Side-chain swaps in a minibinder against a phage helix-turn-helix protein

The target is a helix-turn-helix domain protein from an unclassified member of the Caudoviricetes: MRFKLESIRSSWKMAKAISEPKPHHNKNPGKEDVLSALKSAPYGITIRDLMKKTGFVKGKVYRCINELVDHGVVIQKKRVGTSLFYFYIE

The starting design is a 91-residue minibinder: SEKDNLEKILKLIIKIIKKIMKGNFSKEEVIKILKTLKKLFAKVGFPDAVDEAKDAIKDIEDGESPKDVLLTLLDILQDEGVIEKIFEKLS

Backbone model:
Amino acid sequence: MRFKLESIRSSWKMAKAISEPKPHHNKNPGKEDVLSALKSAPYGITIRDLMKKTGFVKGKVYRCINELVDHGVVIQKKRVGTSLFYFYIE
Amino acid sequence: SEKDNLEKILKLIIKIIKKIMKGNFSKEEVIKILKTLKKLFAKVGFPDAVDEAKDAIKDIEDGESPKDVLLTLLDILQDEGVIEKIFEKLS
């Protein structure tokens, strides 16, 4: 059996696009706390540091970020070395 | 073997992707898939991925949507390079 990384990445990208939330998407309590932490870090912030600042577990931080993006907040990811930084844009 | 277990992980990841696309799964079915994934990650020596699968199961047990938990888990596994590491070990 052959597996290709590109095939999995492509399928995952398609699955995310198909899974876009409905207009009445459930809110994640504390997404404003995550947004505030992003805004306070002009040079970017990692998921680990977002967890520390909010007290949220990793999964909740991710869900908050996803809801912010679904609501039109622009958040960019950039890998610097082994770390992945999240940036609030505008 | 380790390679067999790595391939089983990839098959489960593909199964999860397909379930997300269909939207047709039960909470109990997702927990069973996640428990199998956790066991396979342990067998291949990926302790951080074991912790991620464990946390996903807890989120579902705490009432989070199984779909949202699966979406988040795959993002984490991708962001942390777990899927890439599997392919490196298989190459």
């Amino acid at each position: 059996m052959r597996f290709k990384l590109e095939s999995i990445r492509s399928s995952w990208k398609m699955a995310k696009a198909i899974s876009e939330p409905k207009p009445h998407h459930n809110k994640n309590p504390g997404k404003e706390d995550v947004l505030s932490a992003l805004k306070s870090a002009p040079y970017g912030i990692t998921i680990r540091d977002l967890m520390k600042k909010t007290g949220f577990v990793k999964g909740k931080v991710y869900r908050c970020i996803n809801e912010l993006v679904d609501h039109g907040v622009v958040i960019q990811k950039k890998r610097v070395g082994t770390s992945l930084f999240y940036f609030y844009i505008e | 073997s380790e390679k067999d277990n790595l391939e089983k992980i990839l098959k489960l990841i593909i199964k999860i992707i397909k379930k997300i696309m269909k939207g047709n799964f039960s909470k109990e079915e997702v927990i069973k898939i996640l428990k199998t994934l956790k066991k396979l990650f342990a067998k291949v020596g990926f302790p951080d991925a074991v912790d991620e699968a464990k946390d996903a199961i807890k989120d579902i047990e705490d009432g989070e949507s199984p779909k949202d938990v699966l979406l988040t888990l795959l993002d984490i596994l991708q962001d942390e390079g777990v899927i890439e590491k599997i392919f490196e070990k298989l190459s």

The site has two parts. Near the target's N-terminus, Phe3, Leu5, Ile8, Trp12 and Ala15 form a nonpolar surface, met by binder helices 1, 4 and 5. Beside it, target Tyr62 lies among the basic residues Lys16, Lys58, Arg63, Lys77 and Arg79, facing mainly binder helices 3 and 4. All structures and changes in binding here are computed, not measured. Each mutant is made from the best design so far, called the reference, and compared with it.

Under E7D/I76L, the interface is predicted to become far weaker. In the reference, binder Glu7 in helix 1 rests on target Phe3, and binder Ile76 in helix 4 lies against target Lys58 and Tyr62. The mutant cannot be placed reliably on the target, so there are no new contacts to interpret.

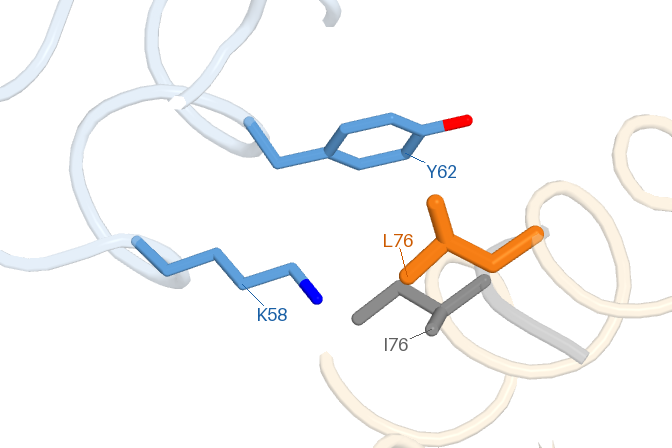
The I76L swap beside target Lys58 and Tyr62, with the old side chain gray, the new one orange and target residues blue. Each close-up shows one of several predicted models, with close polar atoms joined by dashes; some don't hold up in repeat predictions, and the text doesn't count them.

I76L alone, compared with the reference, is predicted to reduce affinity sharply, enough to account for the previous result. Leucine still meets target Lys58 and Tyr62, and contacts even appear elsewhere, so the contacts do not explain the loss. The branched shape of isoleucine may simply fit better.

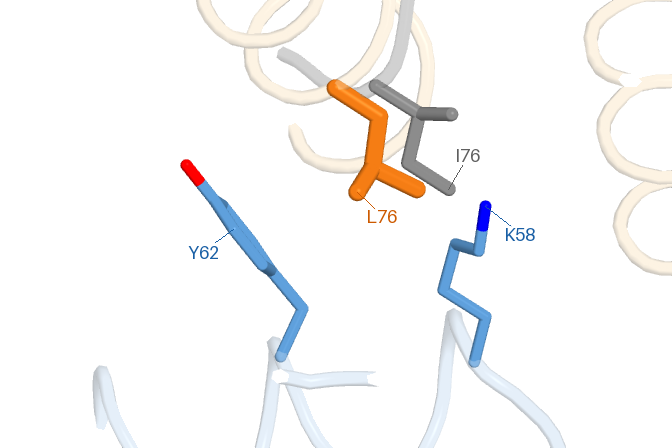
I76L with target Lys58 and Tyr62.

With D68N/D79R, the binder likely ranks far below the reference. In helix 4, binder Asp68 only grazes target Arg63, but binder Asp79 hydrogen-bonds to target Tyr62 and Tyr86 and forms a salt bridge with Lys77. No dependable pose emerges for the mutant. Placing arginine in that basic patch is the likelier cause, though the swaps are not separated.

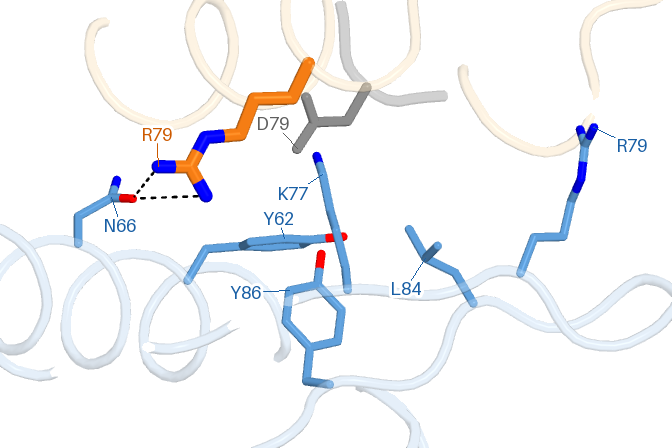
D79R among target Tyr62, Lys77, Arg79 and Tyr86.

The expected effect of E80K on affinity is strongly detrimental. Binder Glu80 in helix 4 pairs with target Lys58, whereas lysine merely brushes target Arg79 and Thr82. Binder Asp55 picks up the bridge, but contacts with target Arg63 and Tyr62 are lost, suggesting that the reversed charge unsettles the whole patch.

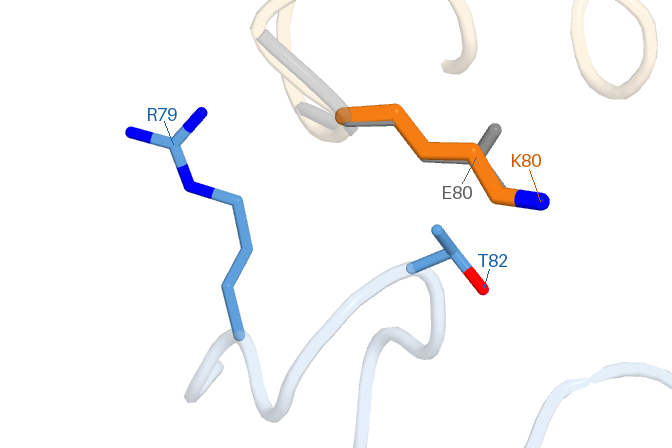
E80K near target Arg79 and Thr82, with the old binder laid onto the new pose.

D68F is worth a look, because it greatly impairs modelled binding. The binder's aspartate hardly reaches target Arg63, and phenylalanine hardly reaches target Lys22, so direct contacts say little. A bulky, uncharged ring may be a poor match for these basic surroundings.

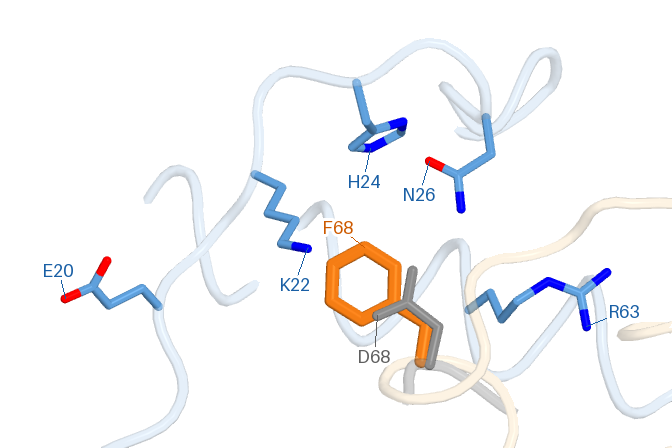
D68F with target Glu20, Lys22, His24, Asn26 and Arg63.

Against the target, E64F/Q78S/E80D makes for a much worse predicted binder. In a binder loop, Phe64 still leans on target Arg63 but cannot keep glutamate's salt bridge, and the shorter binder Asp80 loses the bridge to target Lys58. Binder residue 78 remains marginal to target Trp12, which loses its hydrogen bond with binder Asp75. The missing charge pairs plausibly contribute.

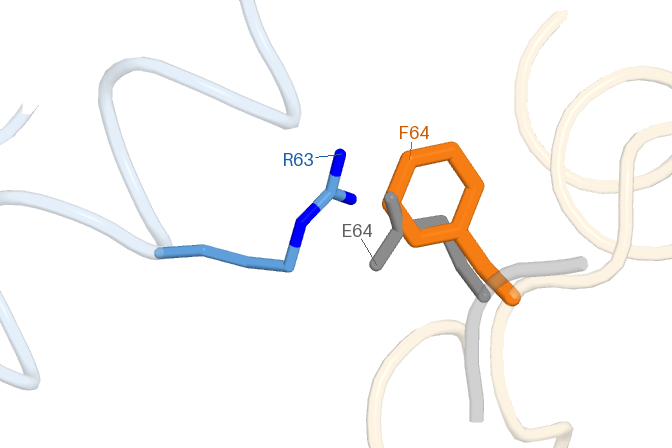
E64F beside target Arg63.

Under E7Q/I17V/E52D, the interface is expected to be neither stronger nor weaker. Binder Gln7 stays on target Phe3, and binder Asp52 in helix 3 keeps the bridge to target Lys58. Binder Val17 retains target Ser11 but no longer reaches Trp12. These conservative swaps seem tolerated together, but are not carried forward.

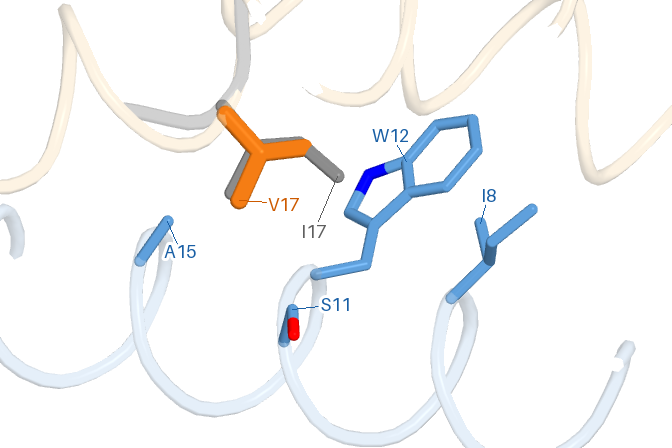
I17V with target Ile8, Ser11, Trp12 and Ala15.

I14D, compared with the reference, is predicted to roughly preserve affinity. Binder Ile14 in helix 1 touches target Phe3 and Ile8, while aspartate touches only Phe3. A charge against nonpolar groups is usually costly, and the contacts do not explain this tolerance. The starting design remains the reference.

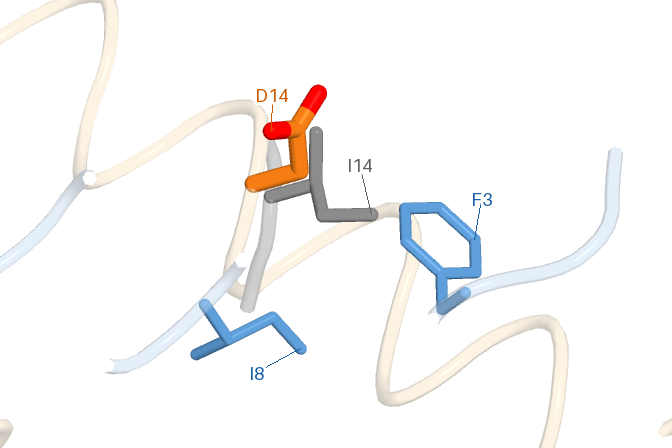
I14D beside target Phe3 and Ile8.

With M21A/G81M, the binder likely ranks above the reference, and both swaps are kept. Binder Met21 in helix 1 spans target Met14, Ala15 and Ile18, whereas alanine here meets only Ala15. In the loop after helix 4, binder Met81 lies along target Arg79, where glycine had no lasting contact. Either the added packing or a closer approach of helix 1 could be responsible.

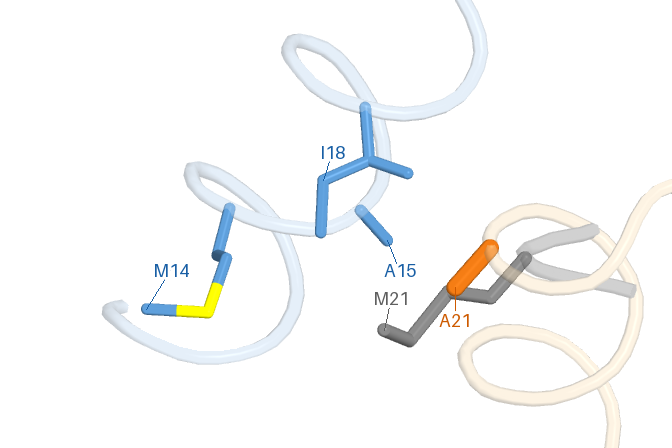
M21A with target Met14, Ala15 and Ile18.

The computed effect of K67R on affinity is beneficial, and this mutant becomes the reference. Binder Lys67 in helix 4 already hydrogen-bonds to the backbone of target Ser19. Arginine keeps that bond, bonds further to Ser19 and rests against target Pro21. Its broad guanidinium group probably helps by offering more donors and more surface.

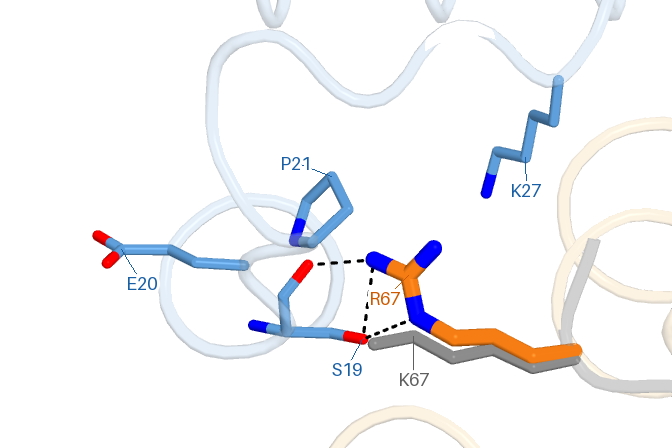
K67R with target Ser19, Glu20, Pro21 and Lys27.

E7A/D75E/E84K deserves a look, because it impairs predicted binding. In the current reference, binder Asp75 in helix 4 bridges to target Lys16 and hydrogen-bonds to Trp12 and Asn66; of these, glutamate keeps only Asn66. Binder Lys84 in helix 5 gives up a bridge to target Arg9, and binder Ala7 scarcely reaches target Phe3. Any of these losses could matter.

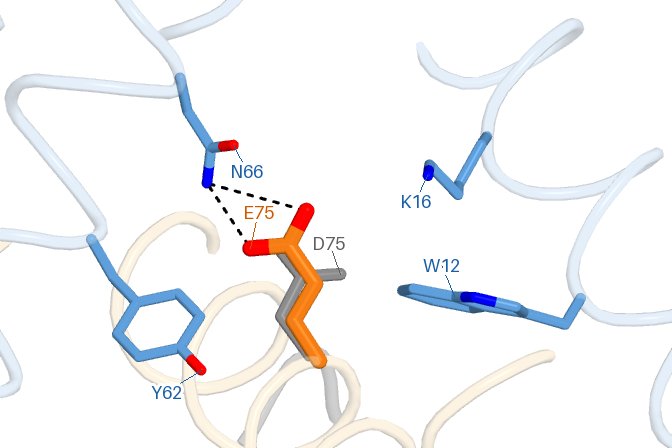
D75E among target Trp12, Lys16, Tyr62 and Asn66.

Against the target, D75Y makes for a worse binder in the model. Tyrosine lies against target Trp12, Lys16, Tyr62 and Asn66, but makes none of the aspartate's hydrogen bonds or its salt bridge. This single swap suggests that packing cannot replace polar pairing here.

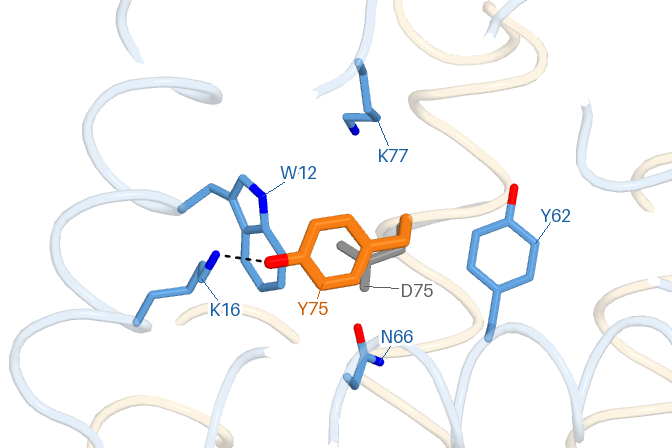
D75Y with target Trp12, Lys16, Tyr62, Asn66 and Lys77.

Under L10H/L74F/D79S, the modelled interface becomes far weaker. Binder Ser79 still hydrogen-bonds to target Tyr62 but loses Tyr86, Leu84 and the Lys77 bridge. Binder His10 leaves target Phe3, as do binder Glu7 and Lys11, while binder Phe74 stays on target Trp12 as leucine did. Both parts of the site suffer, so no single swap takes the blame.

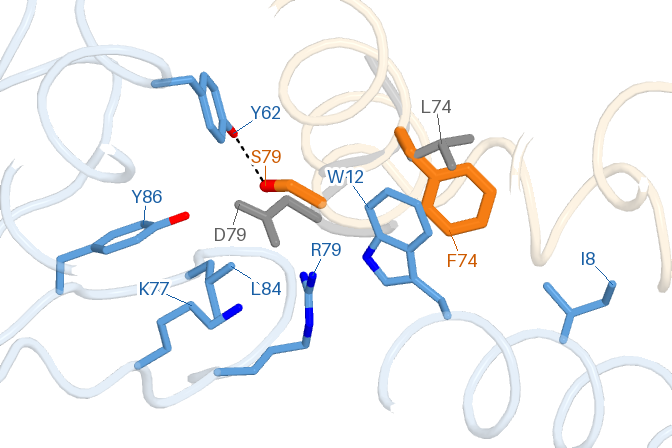
D79S and L74F with target Trp12, Tyr62, Lys77, Arg79 and Tyr86.

K11P/D68G/D75N, compared with the reference, is predicted to reduce affinity. Binder Pro11 loses lysine's contacts with target Met1 and Phe3. Binder Asp68 by now bridges to target Lys27, and binder Asp75 to target Lys16; the neutral replacements forfeit both. Proline and glycine may also destabilize their helices.

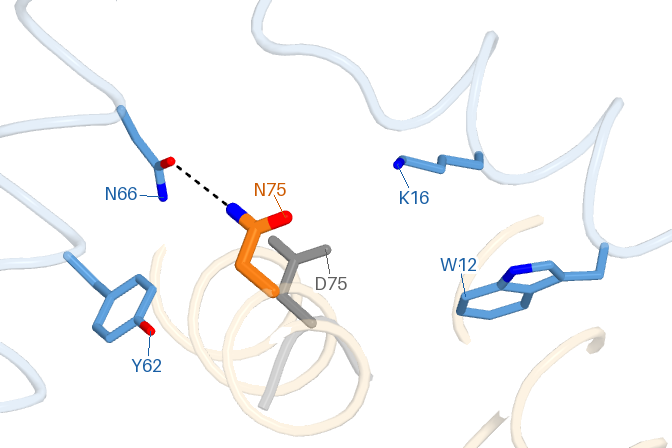
D75N among target Trp12, Lys16, Tyr62 and Asn66.

With A21S/L74F/E80D, the binder likely ranks below the reference. Binder Ala21 now touches target Ala15 and Ile18, and the more polar serine keeps only Ala15. Binder Phe74 still meets target Trp12, and binder Asp80 this time holds the bridge to target Lys58. Such small differences leave the decline largely unexplained.

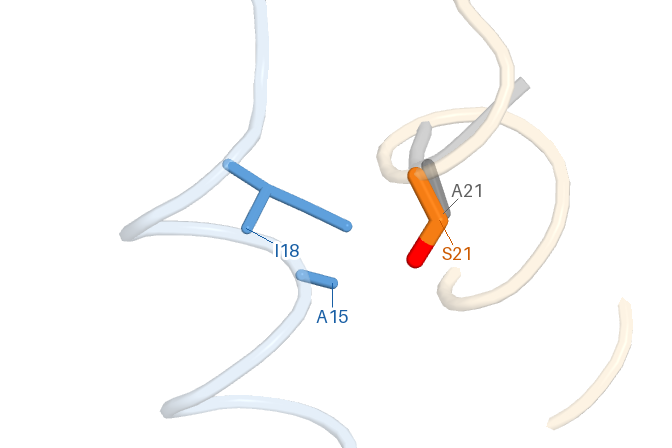
A21S beside target Ala15 and Ile18.

The expected effect of F87R on affinity is detrimental. Binder Phe87 in helix 5 nestles among target Phe3, Lys4, Leu5 and Ile8. Arginine reaches only Leu5, and the bridge from binder Glu84 to target Arg9 disappears. This mostly nonpolar corner appears to prefer a ring to a flexible cation.

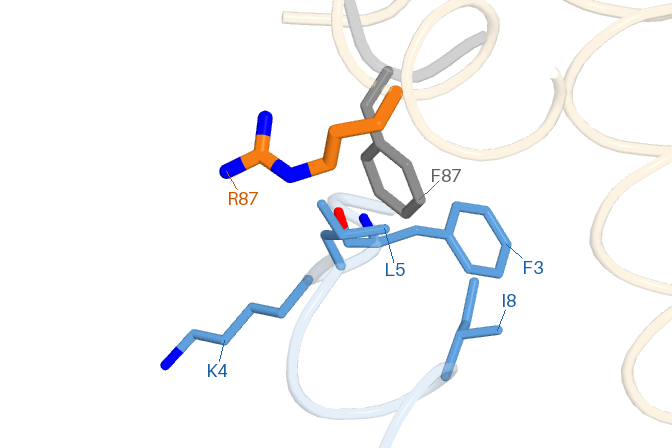
F87R with target Phe3, Lys4, Leu5 and Ile8.

A21V/E52Q/F87R is worth a look, because it impairs computed binding. Binder Val21 keeps alanine's contacts, binder Gln52 drops the bridge to target Lys58, and binder Arg87 again holds only target Leu5. Since F87R is unfavorable alone, this says little about the other swaps.

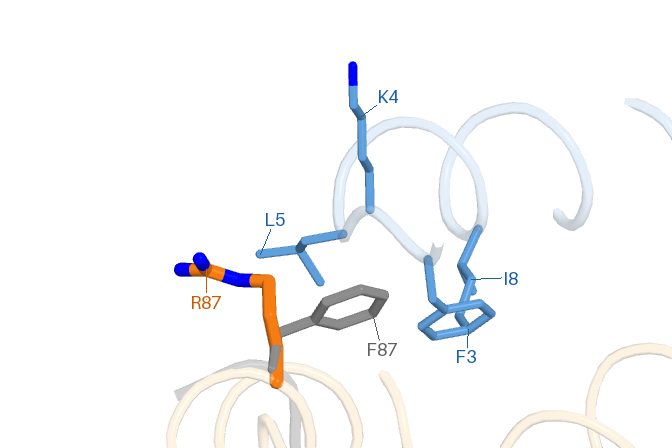
F87R in the triple mutant, beside target Phe3, Lys4, Leu5 and Ile8.

Against the target, T36K/L71I/T72A makes for a better predicted binder, which becomes the reference. Binder residue 36 in helix 2 has no lasting target contact before or after. In helix 4, Ile71 keeps leucine's contact with target Trp12, while Ala72 gives up threonine's packing against target Tyr62 and only skims that surface. Binder Asp68 gains contact with target Arg63. The smaller residue may let the helix settle differently, but no swap is isolated.

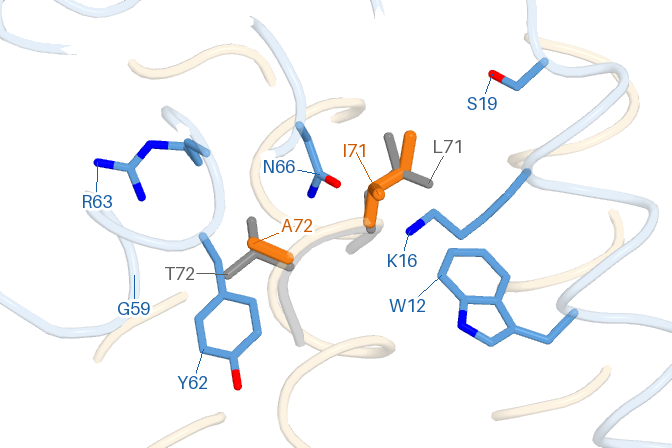
L71I and T72A with target Trp12, Gly59, Tyr62, Arg63 and Asn66.

Under A21W/D68A, the interface is predicted to become weaker. Binder Trp21 adds contact with target Met14, but binder Ala68 loses the bridge to target Lys27. Binder Ile20 and Arg67 also come away from target Ala15 and Pro21, respectively. Crowding by the large ring, the lost charge or both may be responsible.

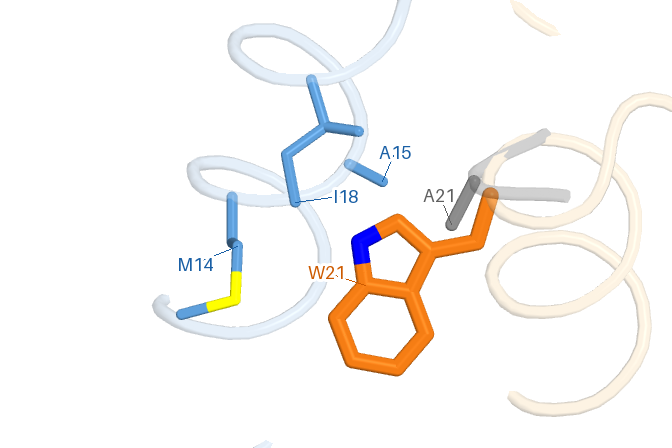
A21W with target Met14, Ala15 and Ile18.

The best design overall carries M21A/T36K/K67R/L71I/T72A/G81M, has a confidently modelled interface and is predicted to bind far better than the start: SEKDNLEKILKLIIKIIKKIAKGNFSKEEVIKILKKLKKLFAKVGFPDAVDEAKDAIKDIEDGESPRDVLIALLDILQDEMVIEKIFEKLS

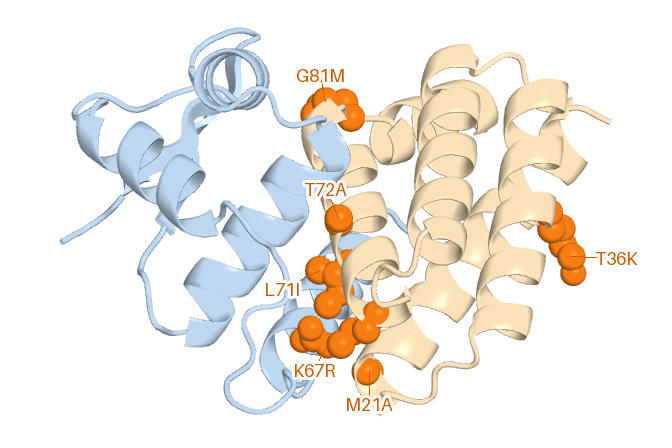
The final complex, with the target pale blue, the binder pale orange and side chains that differ from the start as orange spheres.

The predictions favor an acidic binder face against the target's basic patch. Binder Asp75 pairs with target Lys16, binder Glu80 with target Lys58, and binder Asp68 with target Lys27, and a single swap at each is unfavorable. Binder Asp79, which engages target Tyr62, Lys77 and Tyr86, also looks central, although it is changed only alongside other residues. The same caveat applies to binder Glu64 and Glu84, opposite target Arg63 and Arg9.

For packing, the predictions favor binder Ile76 against target Lys58 and Tyr62, and binder Phe87 in the corner around target Phe3 and Ile8. Arginine at binder position 67 suits target Ser19 and Pro21. Binder Ala21 and Met81 are supported as a pair, and Lys36, Ile71 and Ala72 as a set, with aliphatic side chains remaining against target Trp12. Binder position 14 appears tolerant, as do 7, 17 and 52 for conservative swaps. The changes to avoid in the binder are reversing or removing the key negative charges, putting aromatic rings at 68 or 75, placing arginine at 87, and treating leucine as a substitute for isoleucine at 76.